# Shaping a minibinder against a SnoaL-like protein

The starting design is a 91-residue minibinder that lays its β-strands against a SnoaL-like domain-containing protein from Dikarya. Every structure and binding outcome here comes from calculation, not experiment.

Target sequence: MPTQEEQQNLAVVTEYFDAYWNKANPEIVDKLCVDDFVINYPMHGPRYGKEAAKEMMRGLKEAFPDISFRVCQHPLIASGPYVVGRWIGGGTHTSVAISDLAVGSLDHANTGKKIYFSEITVFTLRDGKIVDETAEEGTLTALQQLGLVAQPNPGKEIKYLHE

Starting design: MSKTRAELLAEAAELFEEAVEEFVEFVEEYGFKVMAQLEGRRNASIIVKNPKTNAYFQVFIKVEIEGDELTVKYKPMSDEFLRELREAMAQ

Computed backbone of the complex, before any changes:
Amino acid sequence: MPTQEEQQNLAVVTEYFDAYWNKANPEIVDKLCVDDFVINYPMHGPRYGKEAAKEMMRGLKEAFPDISFRVCQHPLIASGPYVVGRWIGGGTHTSVAISDLAVGSLDHANTGKKIYFSEITVFTLRDGKIVDETAEEGTLTALQQLGLVAQPNPGKEIKYLHE
Amino acid sequence: MSKTRAELLAEAAELFEEAVEEFVEFVEEYGFKVMAQLEGRRNASIIVKNPKTNAYFQVFIKVEIEGDELTVKYKPMSDEFLRELREAMAQ
């Protein structure tokens, strides 16, 4: 069973993820993260500090105004200073071109391409604040959906159990 | 007579929304505070706090579909949470 600290860490991550990723409201970083916070998602590369983390989501929302991720499959998992979550979501590219992805770019605005993929994130907390947010994403799935990587079997789709 | 997938998913969504609302109303009636909530489509992570003990608990609410049947699950429901809830209900 989670310790008191672990339960409090679950609450911090729950509030953080709901604001930052579900609602695309990056200002939550000021409340719940340390000054030298690191956010590291493979599609974006690492971002250092609160302002860079907020700018990452602002850029993503500008390209995908409906961007949103939500919890799926099982509860958040806490162990010591760590919290792990499983998420699913995405959005539709209906606005500005994107040059900010570490893994590629969309040269034209409003391509109409949709992304929808799952991911796992490990949060590290210290004294009730998030120090590090590092994820593994369905990056290949997202890149194929964006047309940046070929999909060699176009008749087969990834299916997700439990949303 | 089986339901369509669309009908089953619509019923699951309604059942889920009711389950979350009822759970929140129930715990708040007994003095717990909802500190954070993160919803998926048919599942939610809800963090509640007992102000008297200063303890936090995660309750994960999920609607499971097996064949044509829908079941609401509350997982995990820790022994510590249940004990504190029973104590609050006895006051």

Binder residues Ala36, Ile47 and Tyr56 line the target's first helix. Binder Leu38 sits among target Phe17, Asp18, Val71 and Trp87, while binder Gln58, Phe60 and Lys62 meet the target loop from Gln73 to Leu76.

Each mutant is compared with the reference, the best design so far. Residues belong to the binder unless marked as the target's.

## 1. Arg41→Lys and Asp79→Ala

Loop residue Arg41 lies near target Arg70, another positive charge, and helical Asp79 makes no lasting contact. What does replacing them do?

Prediction: The pair is tolerated, without gain, and the starting design remains the reference. Lys41 forms a salt bridge with target Glu163, while Ala79 stays clear of the target.

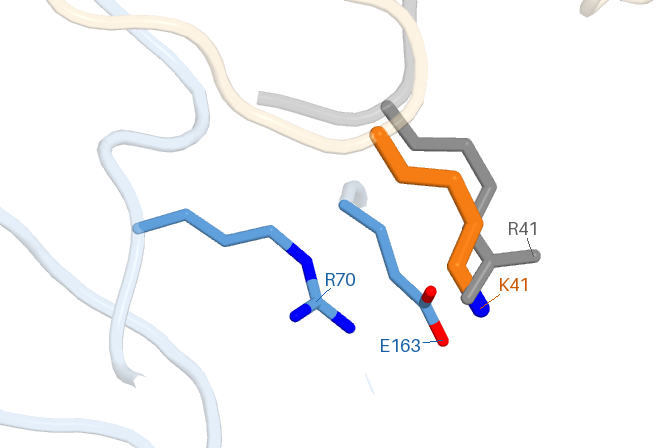
Arg41→Lys near target Arg70 and Glu163, with the old side chain gray, the new one orange and target residues blue. In every panel, a dashed line is a polar contact in that particular model; only those that persist from model to model count as bonds in the text.

## 2. Ala55→Gln and Phe60→Leu

On strand 3, Ala55 grazes target Gln4 and Gln7, and Phe60 rests against target Val71, Gln73, His74 and Pro75. How do glutamine and leucine compare?

Prediction: The calculation disfavors this mutant and cannot place it reliably. Leucine may cover the target loop less well than a flat ring, though Gln55 could also contribute.

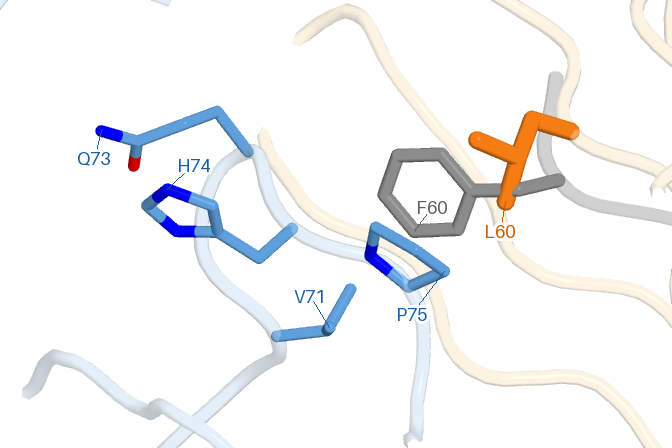
Phe60→Leu beside target Val71, Gln73, His74 and Pro75.

## 3. Leu38→Phe and Phe60→Leu

Leu38, on strand 1, contacts the patch around target Phe17 and Trp87, while Phe60 covers the target loop. What if they trade side chains?

Prediction: The swap is damaging, and no dependable binding arrangement emerges. The lost ring at position 60 is again a suspect, as is crowding at 38.

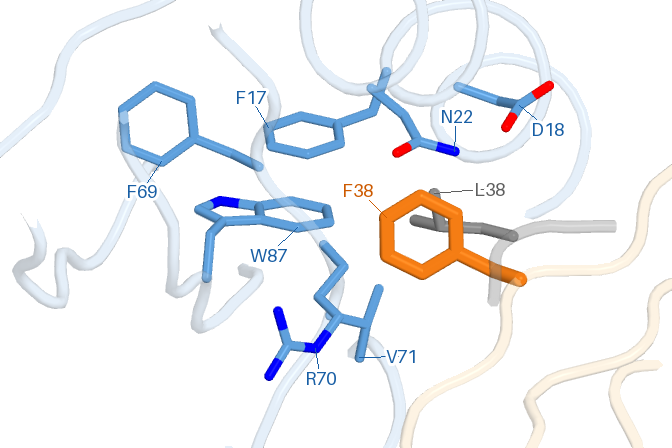
Leu38→Phe among target Phe17, Asp18, Val71 and Trp87.

## 4. Ala36→His and Ser45→Glu

Ala36, on strand 1, contacts target Thr14 and Glu15. Ser45, on strand 2, just reaches target Thr14, Val71 and Leu76. What happens when both grow?

Prediction: This mutant is strongly favored and becomes the reference. His36 extends to target Ala11 and hydrogen-bonds to target Glu15. Glu45 lies against target Thr14 and Leu76, hydrogen-bonding to the latter's backbone. The longer polar side chains probably fill space and find partners beyond the old ones' reach, though neither can be credited alone.

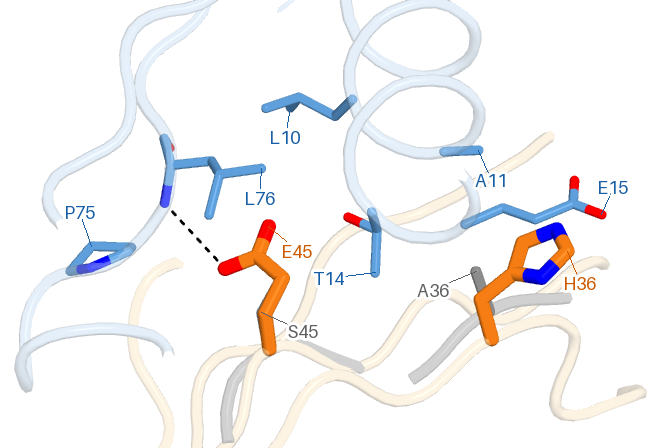
Ala36→His and Ser45→Glu with target Ala11, Thr14, Glu15 and Leu76.

## 5. Leu38→Val and Gly40→Ser

Leu38 occupies its largely hydrophobic patch, and loop residue Gly40 skims target Arg70 and Val71. How do valine and serine fare?

Prediction: They are severely damaging, leaving the binder's placement uncertain. Valine may fit the patch poorly, or serine may restrict a loop that relies on glycine's flexibility.

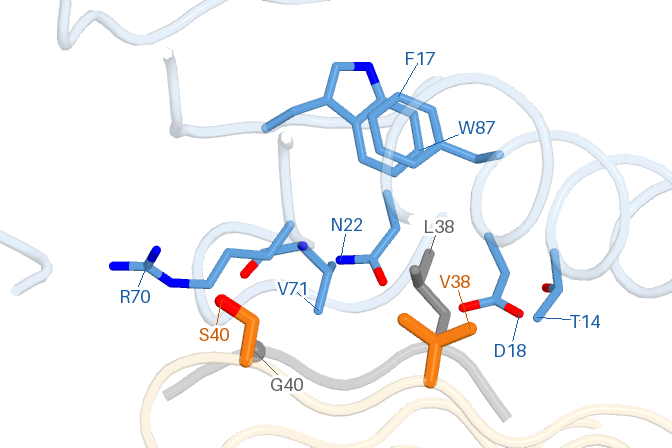
Leu38→Val and Gly40→Ser, overlaid on the earlier pose, near target Phe17, Arg70, Val71 and Trp87.

## 6. Glu39→Asn and Asn43→Arg

These strand residues are peripheral: Glu39 brushes target Asn22, Arg70 and Val71, and Asn43 brushes target Val71 and Gln73. What does a more positive pair do?

Prediction: The calculation strongly disfavors it and settles on no clear pose. Extra positive charge near target Arg70, or the new arginine's bulk, could be responsible.

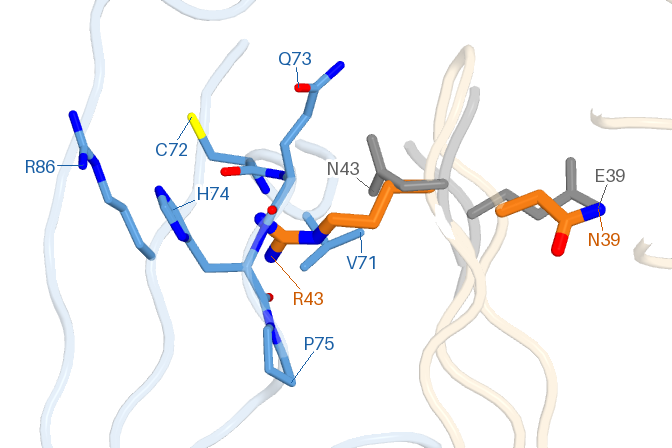
Asn43→Arg and Glu39→Asn, overlaid on the earlier pose, near target Val71, Gln73 and Arg86.

## 7. Arg41→Ile and Phe60→Trp

In the reference, Arg41 forms a salt bridge with target Glu163, and Phe60 still covers the target loop. What follows from removing the charge and enlarging the ring?

Prediction: Together the mutations are tolerated, and the reference stands. Ile41 leans on target Arg70, Trp60 keeps most of the old ring's contacts, and Lys62 loses its hydrogen bond to target Gln73. Relief of charge repulsion may offset the lost interactions.

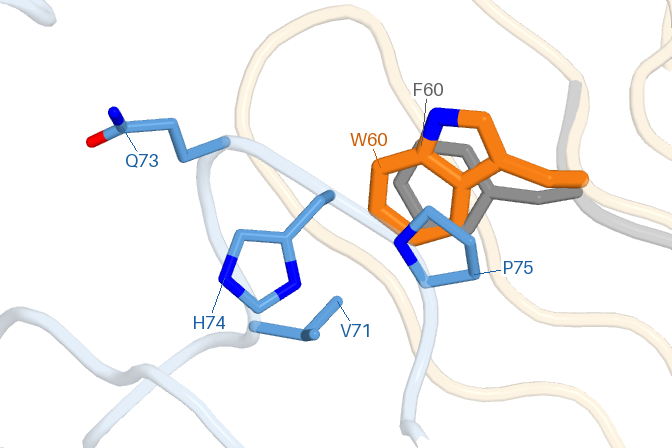
Phe60→Trp against target Val71, Gln73, His74 and Pro75.

## 8. Gln37→Gly and Pro76→Glu

Gln37, on strand 1, lightly touches target Thr14 and Asp18, while loop residue Pro76 meets target Pro75. What comes of introducing glycine and replacing proline?

Prediction: The pair is advantageous and is carried forward. Both positions keep the same partners, and Ser78 loses contact with target Met1, so contacts do not explain the gain. A freer backbone may let the binder settle better.

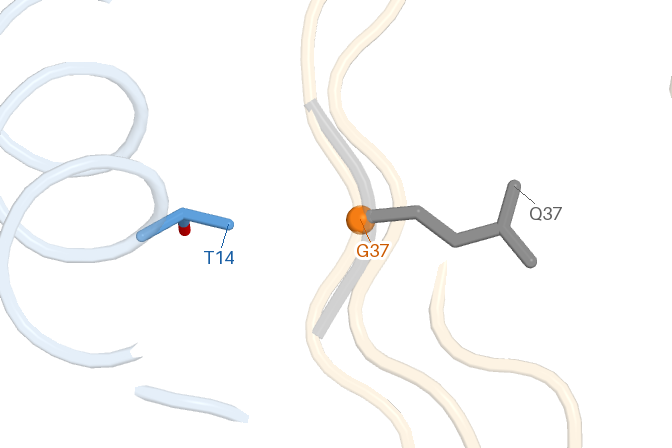
Gln37→Gly beside target Thr14.

## 9. Leu38→Gly and Phe60→Trp

Leu38 retains its patch, and Phe60 now contacts target His74 and Pro75. What if one side chain disappears while the other grows?

Prediction: This mutant is heavily disfavored. Trp60 adds target Val71, but Gly38 holds no stable contact, and Lys62 again loses its hydrogen bond. Because Trp60 is tolerated in mutant 7, the vacated hydrophobic patch is the likelier cause.

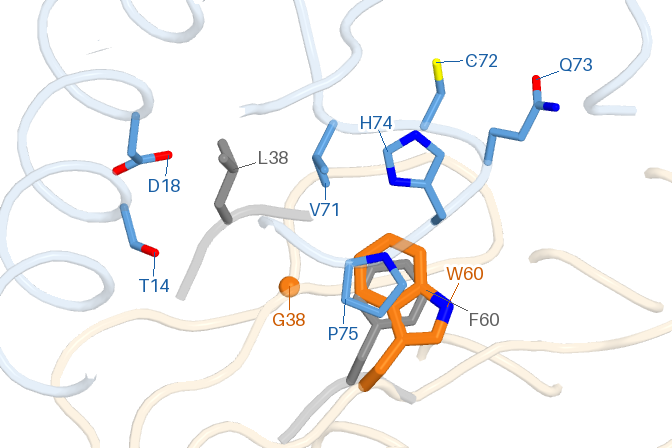
Phe60→Trp and Leu38→Gly with target Asp18, Val71, His74 and Pro75.

## 10. Gly37→Ala and Glu45→Asp

Gly37 grazes target Thr14 and Asp18, and Glu45 hydrogen-bonds to the backbone of target Leu76. Does one carbon more at 37 and one fewer at 45 matter?

Prediction: The changes are highly damaging. Asp45 keeps the hydrogen bond and adds target Pro75, Ala37 remains peripheral, and His36 loses target Ala11. These modest shifts hardly explain the drop, though a shorter reach or an added methyl might strain the fit.

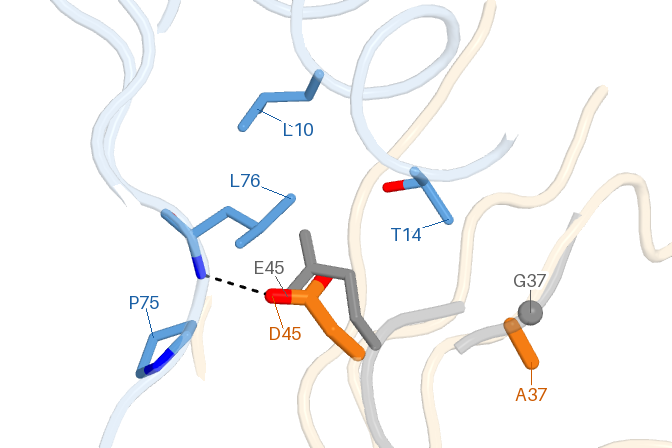
Glu45→Asp and Gly37→Ala near target Thr14, Pro75 and Leu76.

## 11. His36→Met and Glu45→Gln

His36 lies along target Ala11, Thr14 and Glu15, and Glu45 engages target Leu76. How do similarly sized side chains with different chemistry perform?

Prediction: They are strongly disfavored. Met36 and Gln45 preserve those contacts, leaving the cause unclear. The histidine ring, the glutamate charge or both may matter beyond simply filling space.

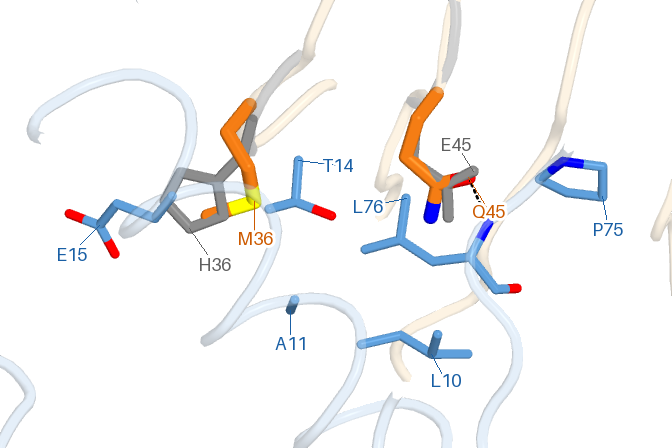
Glu45→Gln and His36→Met with target Ala11, Thr14, Glu15 and Leu76.

## 12. Asn43→Leu and Phe57→Leu

Asn43 skims target Val71, Cys72 and Gln73, while Phe57, on strand 3, just reaches target Gln4 and Gln7. What does leucine do at both sites?

Prediction: The result is damaging. Leu43 settles against target Val71 and Cys72, but Leu57 disengages, and Tyr56 and Gln58 lose backbone hydrogen bonds to target Gln4 and Gln7. Those losses may outweigh the new packing.

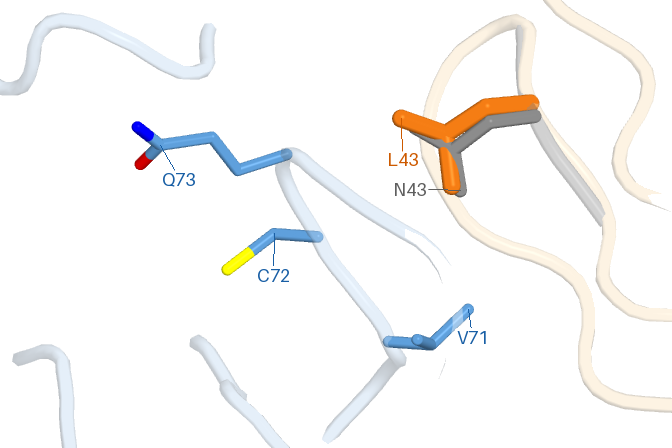
Asn43→Leu beside target Val71, Cys72 and Gln73.

## 13. Leu38→Phe and Asp79→Ile

Leu38 sits by target Phe17 and Trp87, and Asp79 now brushes target Met1. What is the effect of more hydrophobic bulk?

Prediction: The calculation strongly disfavors the pair and finds no trustworthy placement. As in mutant 3, phenylalanine may be too large for the patch, although neither mutant isolates it.

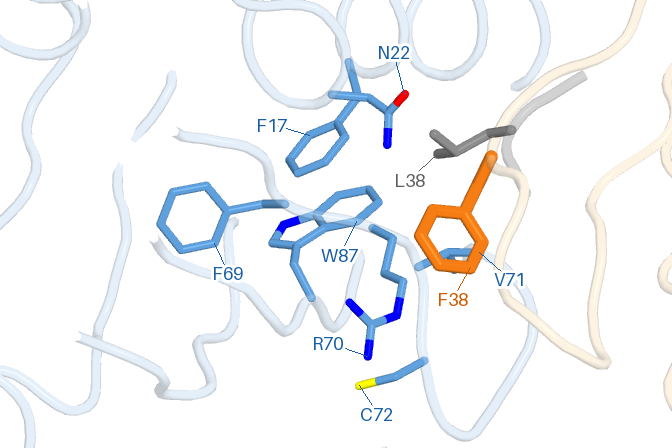
Leu38→Phe, overlaid on the earlier pose, among target Phe17, Val71 and Trp87.

## 14. Arg41→Val and Asp79→Glu

Arg41 pairs with target Glu163 close to target Arg70, and Asp79 borders target Met1. How do valine and glutamate compare?

Prediction: This mutant is disfavored. Glu79 contacts target Met1 more fully, while Val41 makes only glancing contacts. Mutant 7 tolerates losing the salt bridge, so valine may simply lack isoleucine's compensating packing; Glu79 could also contribute.

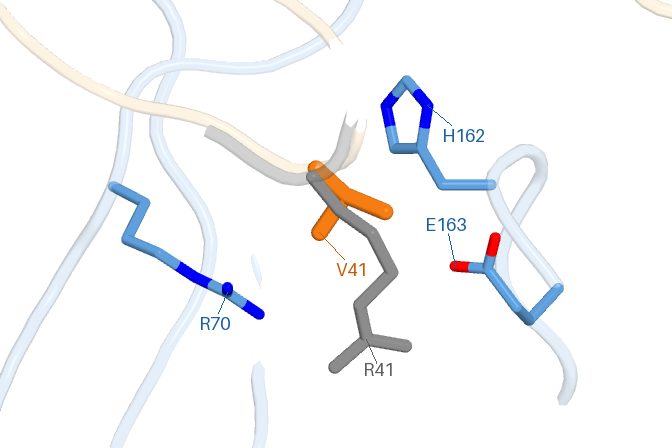
Arg41→Val near target Arg70, His162 and Glu163.

## 15. Phe57→Tyr and Lys73→Glu

Phe57 lightly touches target Gln4 and Gln7, and Lys73, on strand 4, has no regular target partner. What do an added hydroxyl and a reversed charge bring?

Prediction: They are advantageous, giving a new reference. Contacts at both positions are unchanged and offer no explanation, so the benefit may come through the binder's fold or overall charge.

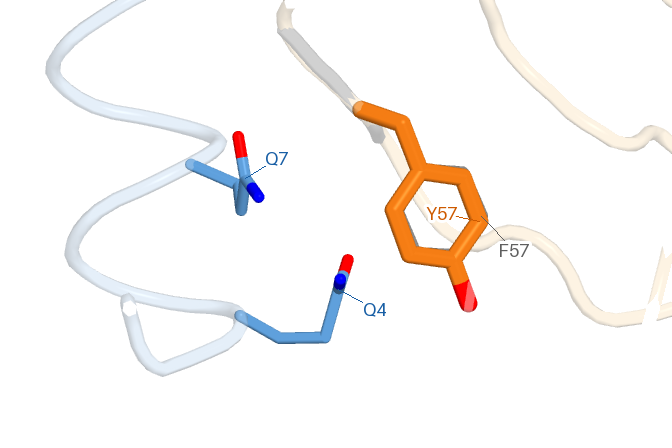
Phe57→Tyr beside target Gln4 and Gln7.

## What this target wants

Mutant 15 is the best design overall and is strongly favored over the start. It carries Ala36→His, Ser45→Glu, Gln37→Gly, Pro76→Glu, Phe57→Tyr and Lys73→Glu, and its interface is confidently predicted.

Final design: MSKTRAELLAEAAELFEEAVEEFVEFVEEYGFKVMHGLEGRRNAEIIVKNPKTNAYYQVFIKVEIEGDELTVEYKEMSDEFLRELREAMAQ

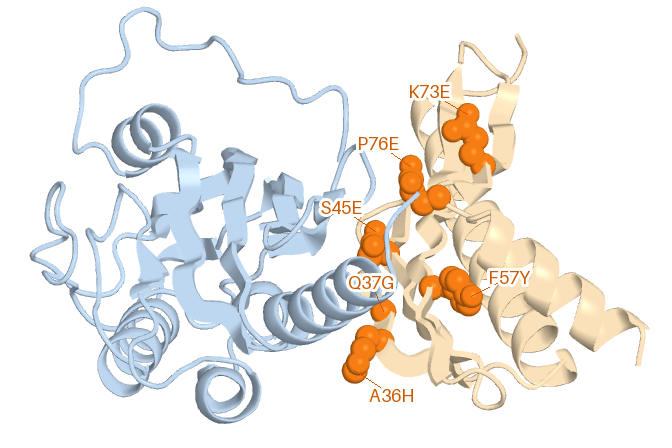
The final complex, with the target pale blue, the binder pale orange and side chains that differ from the start as orange spheres.

The predictions favor leucine at 38 against target Phe17, Val71 and Trp87, and an aromatic ring at 60 over target His74 and Pro75. They favor His36 on the target helix together with Glu45 reaching the backbone of target Leu76. Ile47, Tyr56, Gln58 and Lys62 supply further packing and hydrogen bonds, though alternatives are untested. Gly37 with Glu76, and Tyr57 with Glu73, help as pairs, while position 41 accepts arginine, lysine or isoleucine in the combinations tried.

Since all mutations come in pairs, single-position lessons remain inferences. The predictions argue against shrinking or enlarging Leu38, removing the ring at 60, shortening or neutralizing Glu45, adding positive charge around 39 and 43, and trading strand 3's backbone hydrogen bonds for extra hydrophobic contact.